Biochemist: The target is a carrier domain-containing protein from Pseudomonas, possibly just one domain of it.

Its sequence is: MNRTDIQLYIHSTIEQQLAAQQSDAPHLDLAQLFNCLERLFGVQLDPDRVLRQVSTINDLSRVIQSMTLPDRASA

The starting design, an 80-residue minibinder, is: SPEEEAKAVRVAEEAMAEAYEVAQGYLAREGDEEGQDEVREEAKVVIARFERFKKKYPDSRIAQFQLNAAIEYIEYVVSQ

Modelled complex:
């Protein structure tokens, strides 16, 4: 899966969380976001480790993309 | 400090809510090129303010990520 598609899914996930609150001032819950992304991409995203490595959605998309590649030993 | 972290997180949450409002304003003006251009100019001001918030709370990884996400979301939407 290319990074542009991963970024679109991340933005869509964020938008769905904000819209689901049906509020003028919705809140993004990062723990819930990372849980949703783990299920969506089939990866493990520990918030503490991820936030040490990435500070943007673009960087997060790179990390997720690298996790969805086949085991490098099998490549 | 815990108090500074809580403040940073609250600021970032409010920024994300504002980013959502800006994005909705842009999308509501589909087919209105002049109206969408006005929202793009507003977005530049909002993004600049979020960049200032990032400098104000440099040690909060949560706030940094959330402020960057808010900026990226606005940029993603208004570039459509």

What is the site like?

Structural biologist: It combines largely hydrophobic helical surfaces with loops whose backbone is open to hydrogen bonding. The binder faces it with helices 1 and 3. Every structure here, and every gain, loss or tie, is computed rather than measured.

Biochemist: Could N68L/Y73L boost the binder's affinity?

Structural biologist: No, predicted binding falls sharply. On helix 3, N68 hydrogen-bonds to the backbone of target S55, while Y73 grazes target H11 and E15. Leucine's side chain cannot make that bond, but the variant has no reliable placement, and neither edit can be singled out.

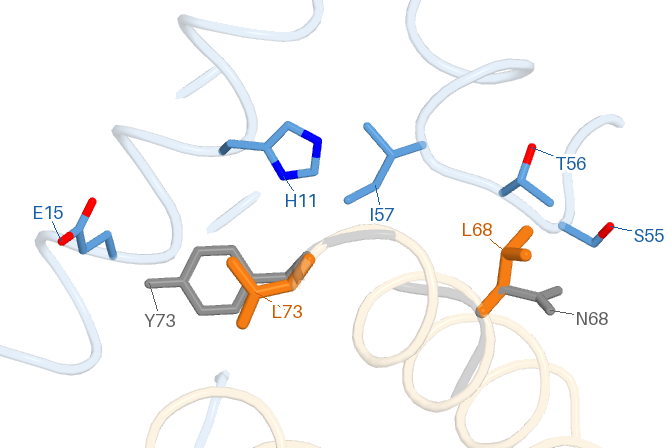
N68L/Y73L overlaid on the earlier pose near target H11, E15 and S55, with old side chains gray, new ones orange and target residues blue. These views use one predicted model apiece and draw its polar contacts as dashes; the text follows the consensus of the predictions, so the two can differ.

Biochemist: Does Y20I represent an improvement?

Structural biologist: No, a large predicted regression. On helix 1, isoleucine keeps the contact with target L18 and adds target P26, but binder M16 loses target L18. A broad ring may fill this spot better than a short, branched side chain.

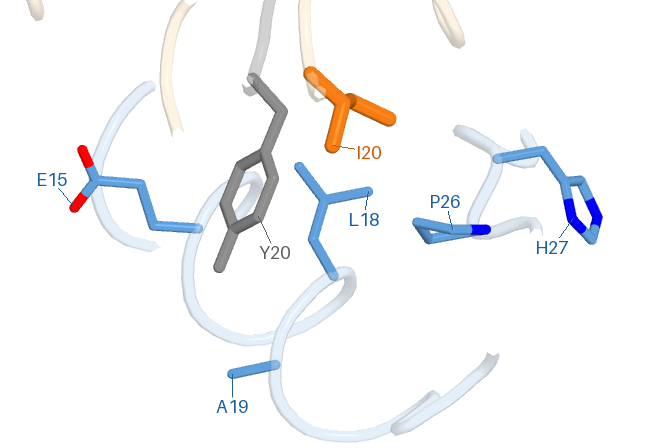
Y20I beside target L18, A19 and P26.

Biochemist: Does F65Y hold on more tightly?

Structural biologist: Seemingly not; its modelled grip loosens greatly. Helix 3's F65 nestles among target L30, L51, V54 and L60. The variant cannot be placed with confidence, perhaps because this greasy pocket poorly accommodates a hydroxyl.

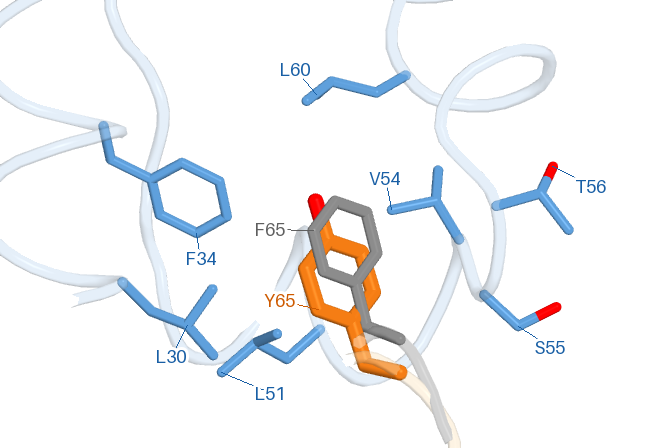
F65Y among target L30, L51, V54 and L60.

Biochemist: Could E21H strengthen binding?

Structural biologist: Yes, predicted binding rises, making this the running best. On helix 1, E21 only brushes target D24, whereas histidine rests against it and hydrogen-bonds to its backbone. Removing an acid beside an acid plausibly helps too. Binder Y20 also gains target A19, and binder R61's charge no longer lies close to that of target R52.

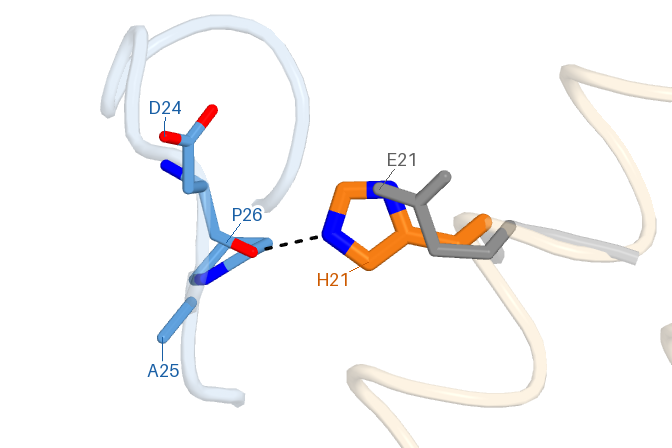
E21H beside target D24, A25 and P26.

Biochemist: Is Y20I/F65M an improvement on that?

Structural biologist: No, a steep computed decline, with no dependable bound structure. This step removes the ring lying on target L18, A19 and P26 along with the ring in the pocket, so their shares of the loss are unclear.

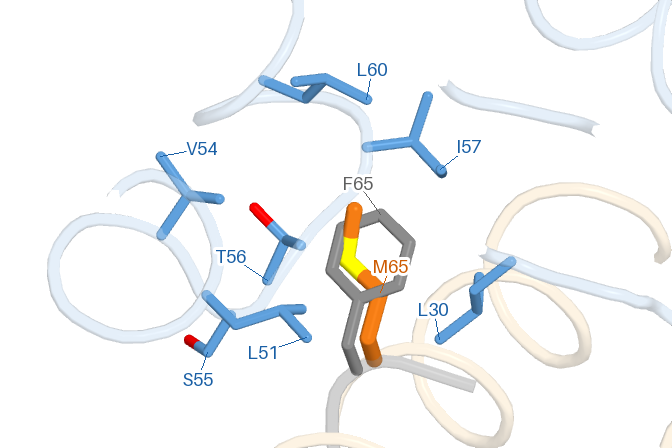
F65M among target L30, L51, V54 and I57.

Biochemist: Does A69L tighten the hold?

Structural biologist: Seemingly not; the predicted hold is far weaker. Both residues meet target I57 from helix 3, but binder R61, I62 and F65 lose target R52, L30 and T56, respectively. The extra bulk may wedge the helix away.

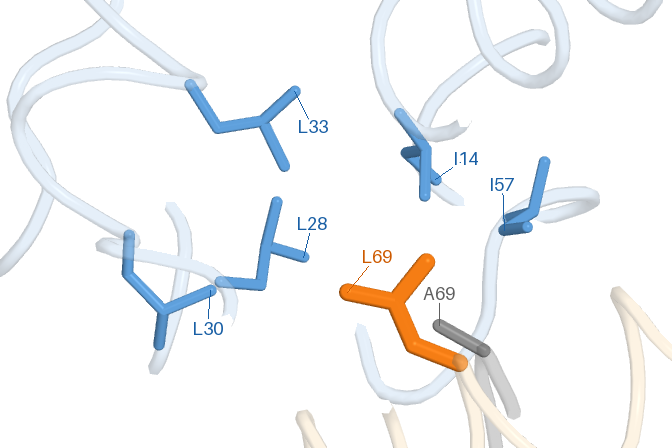
A69L near target L28, L30, L33 and I57.

Biochemist: Could Y73F raise affinity?

Structural biologist: No, it is expected to stay level, so Y73 remains. Phenylalanine sits more fully against target H11 and E15, yet neither the closer contact nor the hydroxyl seems to matter much.

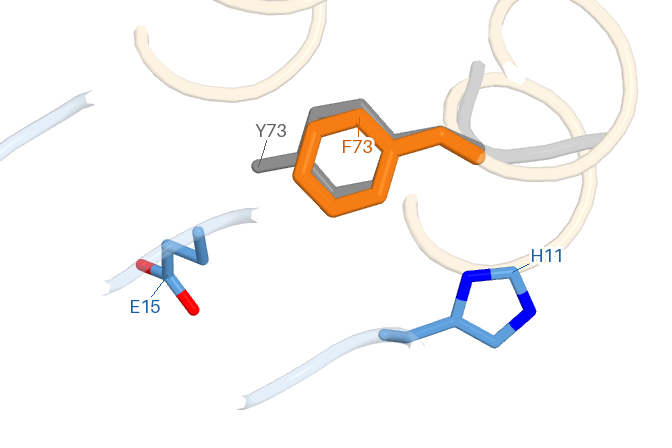
Y73F beside target H11 and E15.

Biochemist: Does E42L/R61K improve binding?

Structural biologist: No; predicted binding is neither better nor worse, and neither edit is kept. Position 42, on helix 2, makes no lasting target contact either way. On helix 3, R61 leans on target L51 and R52, while lysine merely skims the former, suggesting those contacts contribute little.

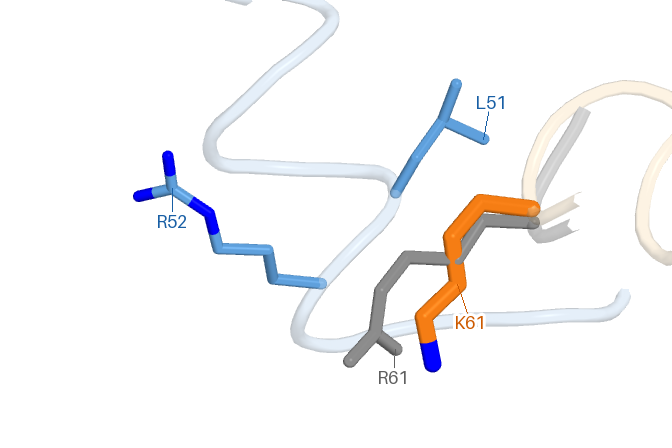
R61K beside target L51 and R52.

Biochemist: Does Y20H/H21E grip more firmly?

Structural biologist: Seemingly not; the modelled grip loosens. H20 retains target L18 but gives up target A19 and P26, and restoring E21 forfeits the bond to target D24. Either loss could be responsible.

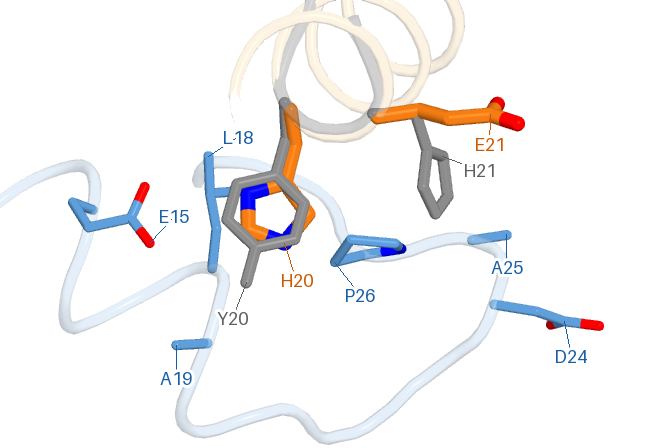
Y20H/H21E near target L18, A19, D24 and P26.

Biochemist: Could E13Q/Y76H boost binding?

Structural biologist: Yes, a boost is predicted, and both edits join E21H in the running best. Q13, on helix 1, sheds a negative charge and brushes target H27 as well as P26. H76, on helix 3, keeps target H11 but leaves target L8. Binder Q66 replaces I62 against target L30. These contacts do not clearly explain the gain.

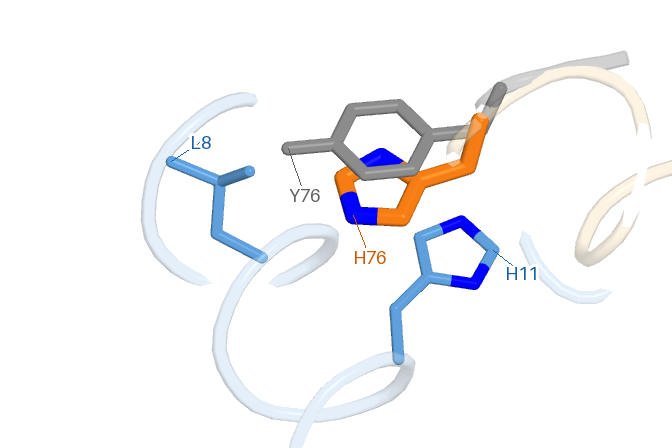
Y76H beside target L8 and H11.

Biochemist: Is Y20F/E72D an improvement?

Structural biologist: No, a predicted regression. F20 keeps tyrosine's contacts. On helix 3, E72 hydrogen-bonds to the backbone of target I57 and N58, and aspartate, one carbon shorter, loses both bonds. Insufficient reach is a plausible cause, though this step does not isolate it.

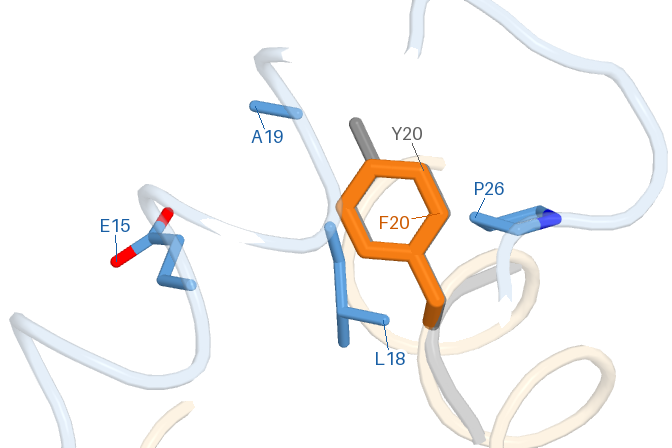
Y20F beside target L18, A19 and P26.

Biochemist: Does R61W hold the target more tightly?

Structural biologist: Seemingly not; the computed hold weakens. Tryptophan adds target L51 to the existing contact with target R52, but binder F65 loses target F34 and V54. The bulky ring may disturb the neighbouring pocket.

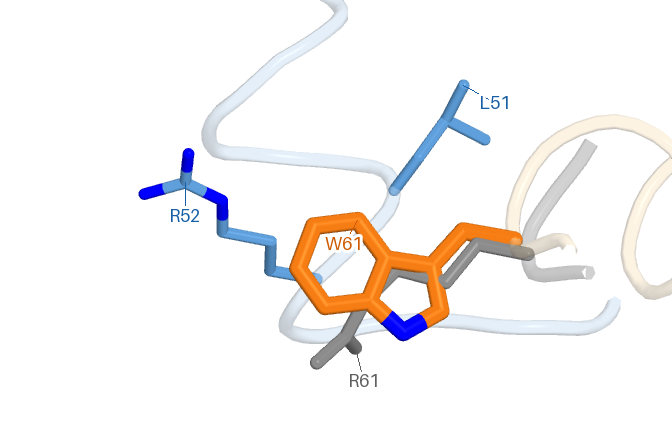
R61W beside target L51 and R52.

Biochemist: Could R61L increase affinity?

Structural biologist: No, predicted affinity stays level, and R61 remains. Leucine also touches target L51 and R52, while binder F65 loses only target V54. The smaller replacement may be less disruptive.

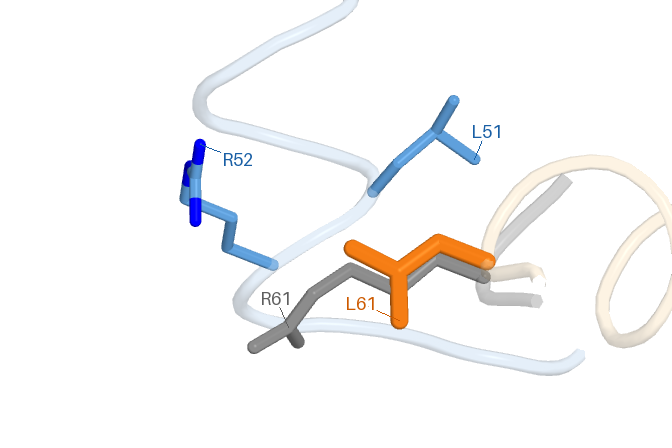
R61L beside target L51 and R52.

Biochemist: Does Y20W represent an improvement?

Structural biologist: No; the prediction is about even, so Y20 stays. Tryptophan covers target L18 and P26 but not A19, and binder R61 gains a hydrogen bond to the backbone of target R52. Another large aromatic apparently serves here.

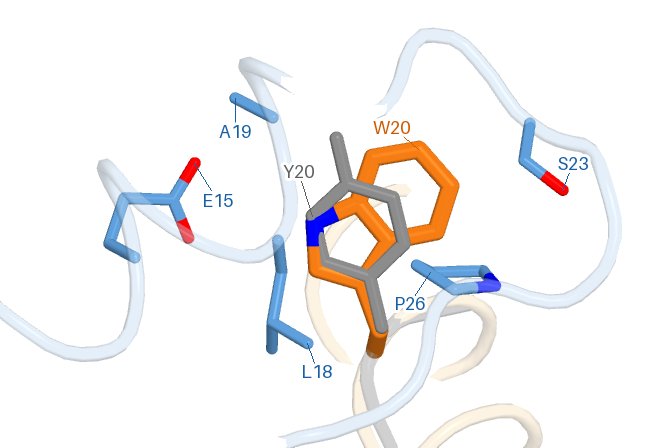
Y20W near target L18, A19, S23 and P26.

Biochemist: Does Q66F/N68S tighten the grip?

Structural biologist: Seemingly not; the modelled grip is much looser. On helix 3, F66 trades glutamine's hydrogen bond to the backbone of target L28 for packing there, and binder Q13 takes over the bond. S68 still bonds to target S55 but no longer packs against it, and binder F65 loses target F34. Crowding by F66 or sparser packing by S68 could be at fault.

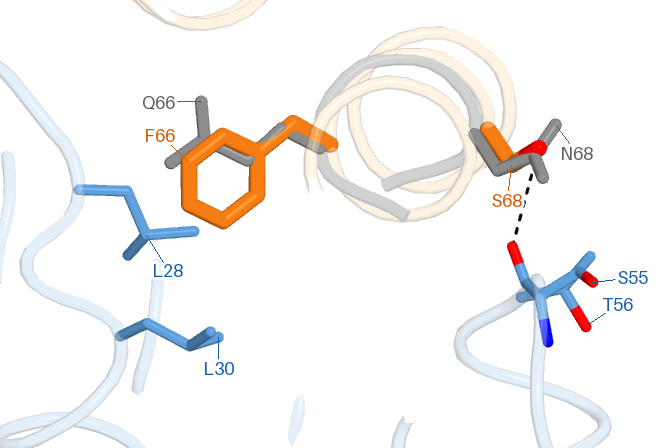
Q66F/N68S near target L28, L30, S55 and T56.

Biochemist: Could H21R/Q66I boost affinity?

Structural biologist: Yes, predicted affinity rises, and this becomes the running best. R21 preserves histidine's contacts with target D24, and its positive charge may suit that acid. I66 stays against target L30, a natural hydrophobic partner, while the backbone bond to target L28 again passes to binder Q13. Binder A17 loses target P26, and binder F65 loses target F34 and T56, so those contacts appear dispensable. Neither edit can take sole credit.

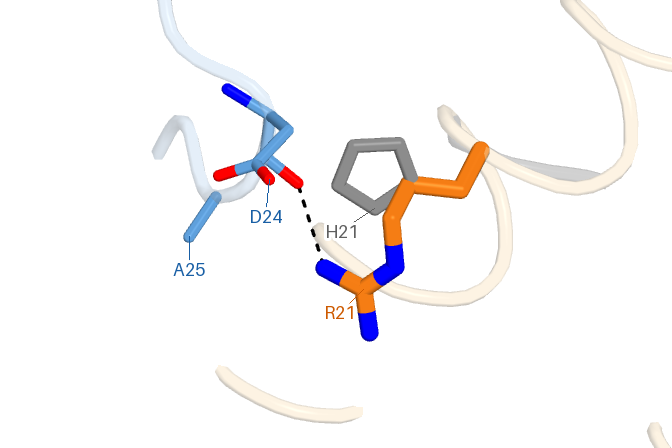
H21R beside target D24 and A25.

Biochemist: Which design is best overall?

Structural biologist: The one carrying E13Q/E21R/Q66I/Y76H. It is predicted to bind far better than the start, with a confidently modelled interface.

Its sequence is: SPEEEAKAVRVAQEAMAEAYRVAQGYLAREGDEEGQDEVREEAKVVIARFERFKKKYPDSRIAQFILNAAIEYIEHVVSQ

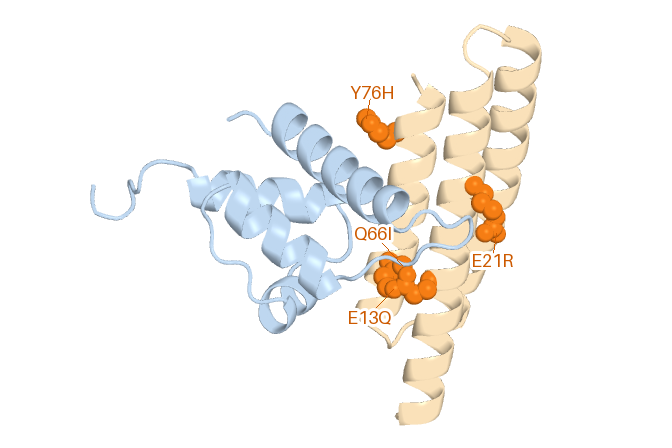
The final complex, with the target pale blue, the binder pale orange and the side chains of E13Q/E21R/Q66I/Y76H as orange spheres.

Biochemist: What does this target want from a binder?

Structural biologist: The predictions favor a hydrophobic centre bordered by hydrogen bonds to loop backbone. On helix 3, that means phenylalanine at 65 for the pocket around target L30 and L51, and a small alanine at 69 against target I57. Binder N68 and the long E72 bond to target S55, I57 and N58, although both are only edited in pairs.

On helix 1, they favor a large aromatic at 20, joining M16 over target L18, and histidine or arginine at 21 facing target D24. Binder Q13, I66 and H76 belong to favored pairs, with their individual worth unresolved. Positions 61 and 73 allow some variation.

They disfavor an acid at 21, isoleucine at 20, an added hydroxyl at 65, leucine's bulk at 69, tryptophan at 61 and, less certainly, a shorter acid at 72. A new contact may be a poor bargain when it unsettles the packing nearby.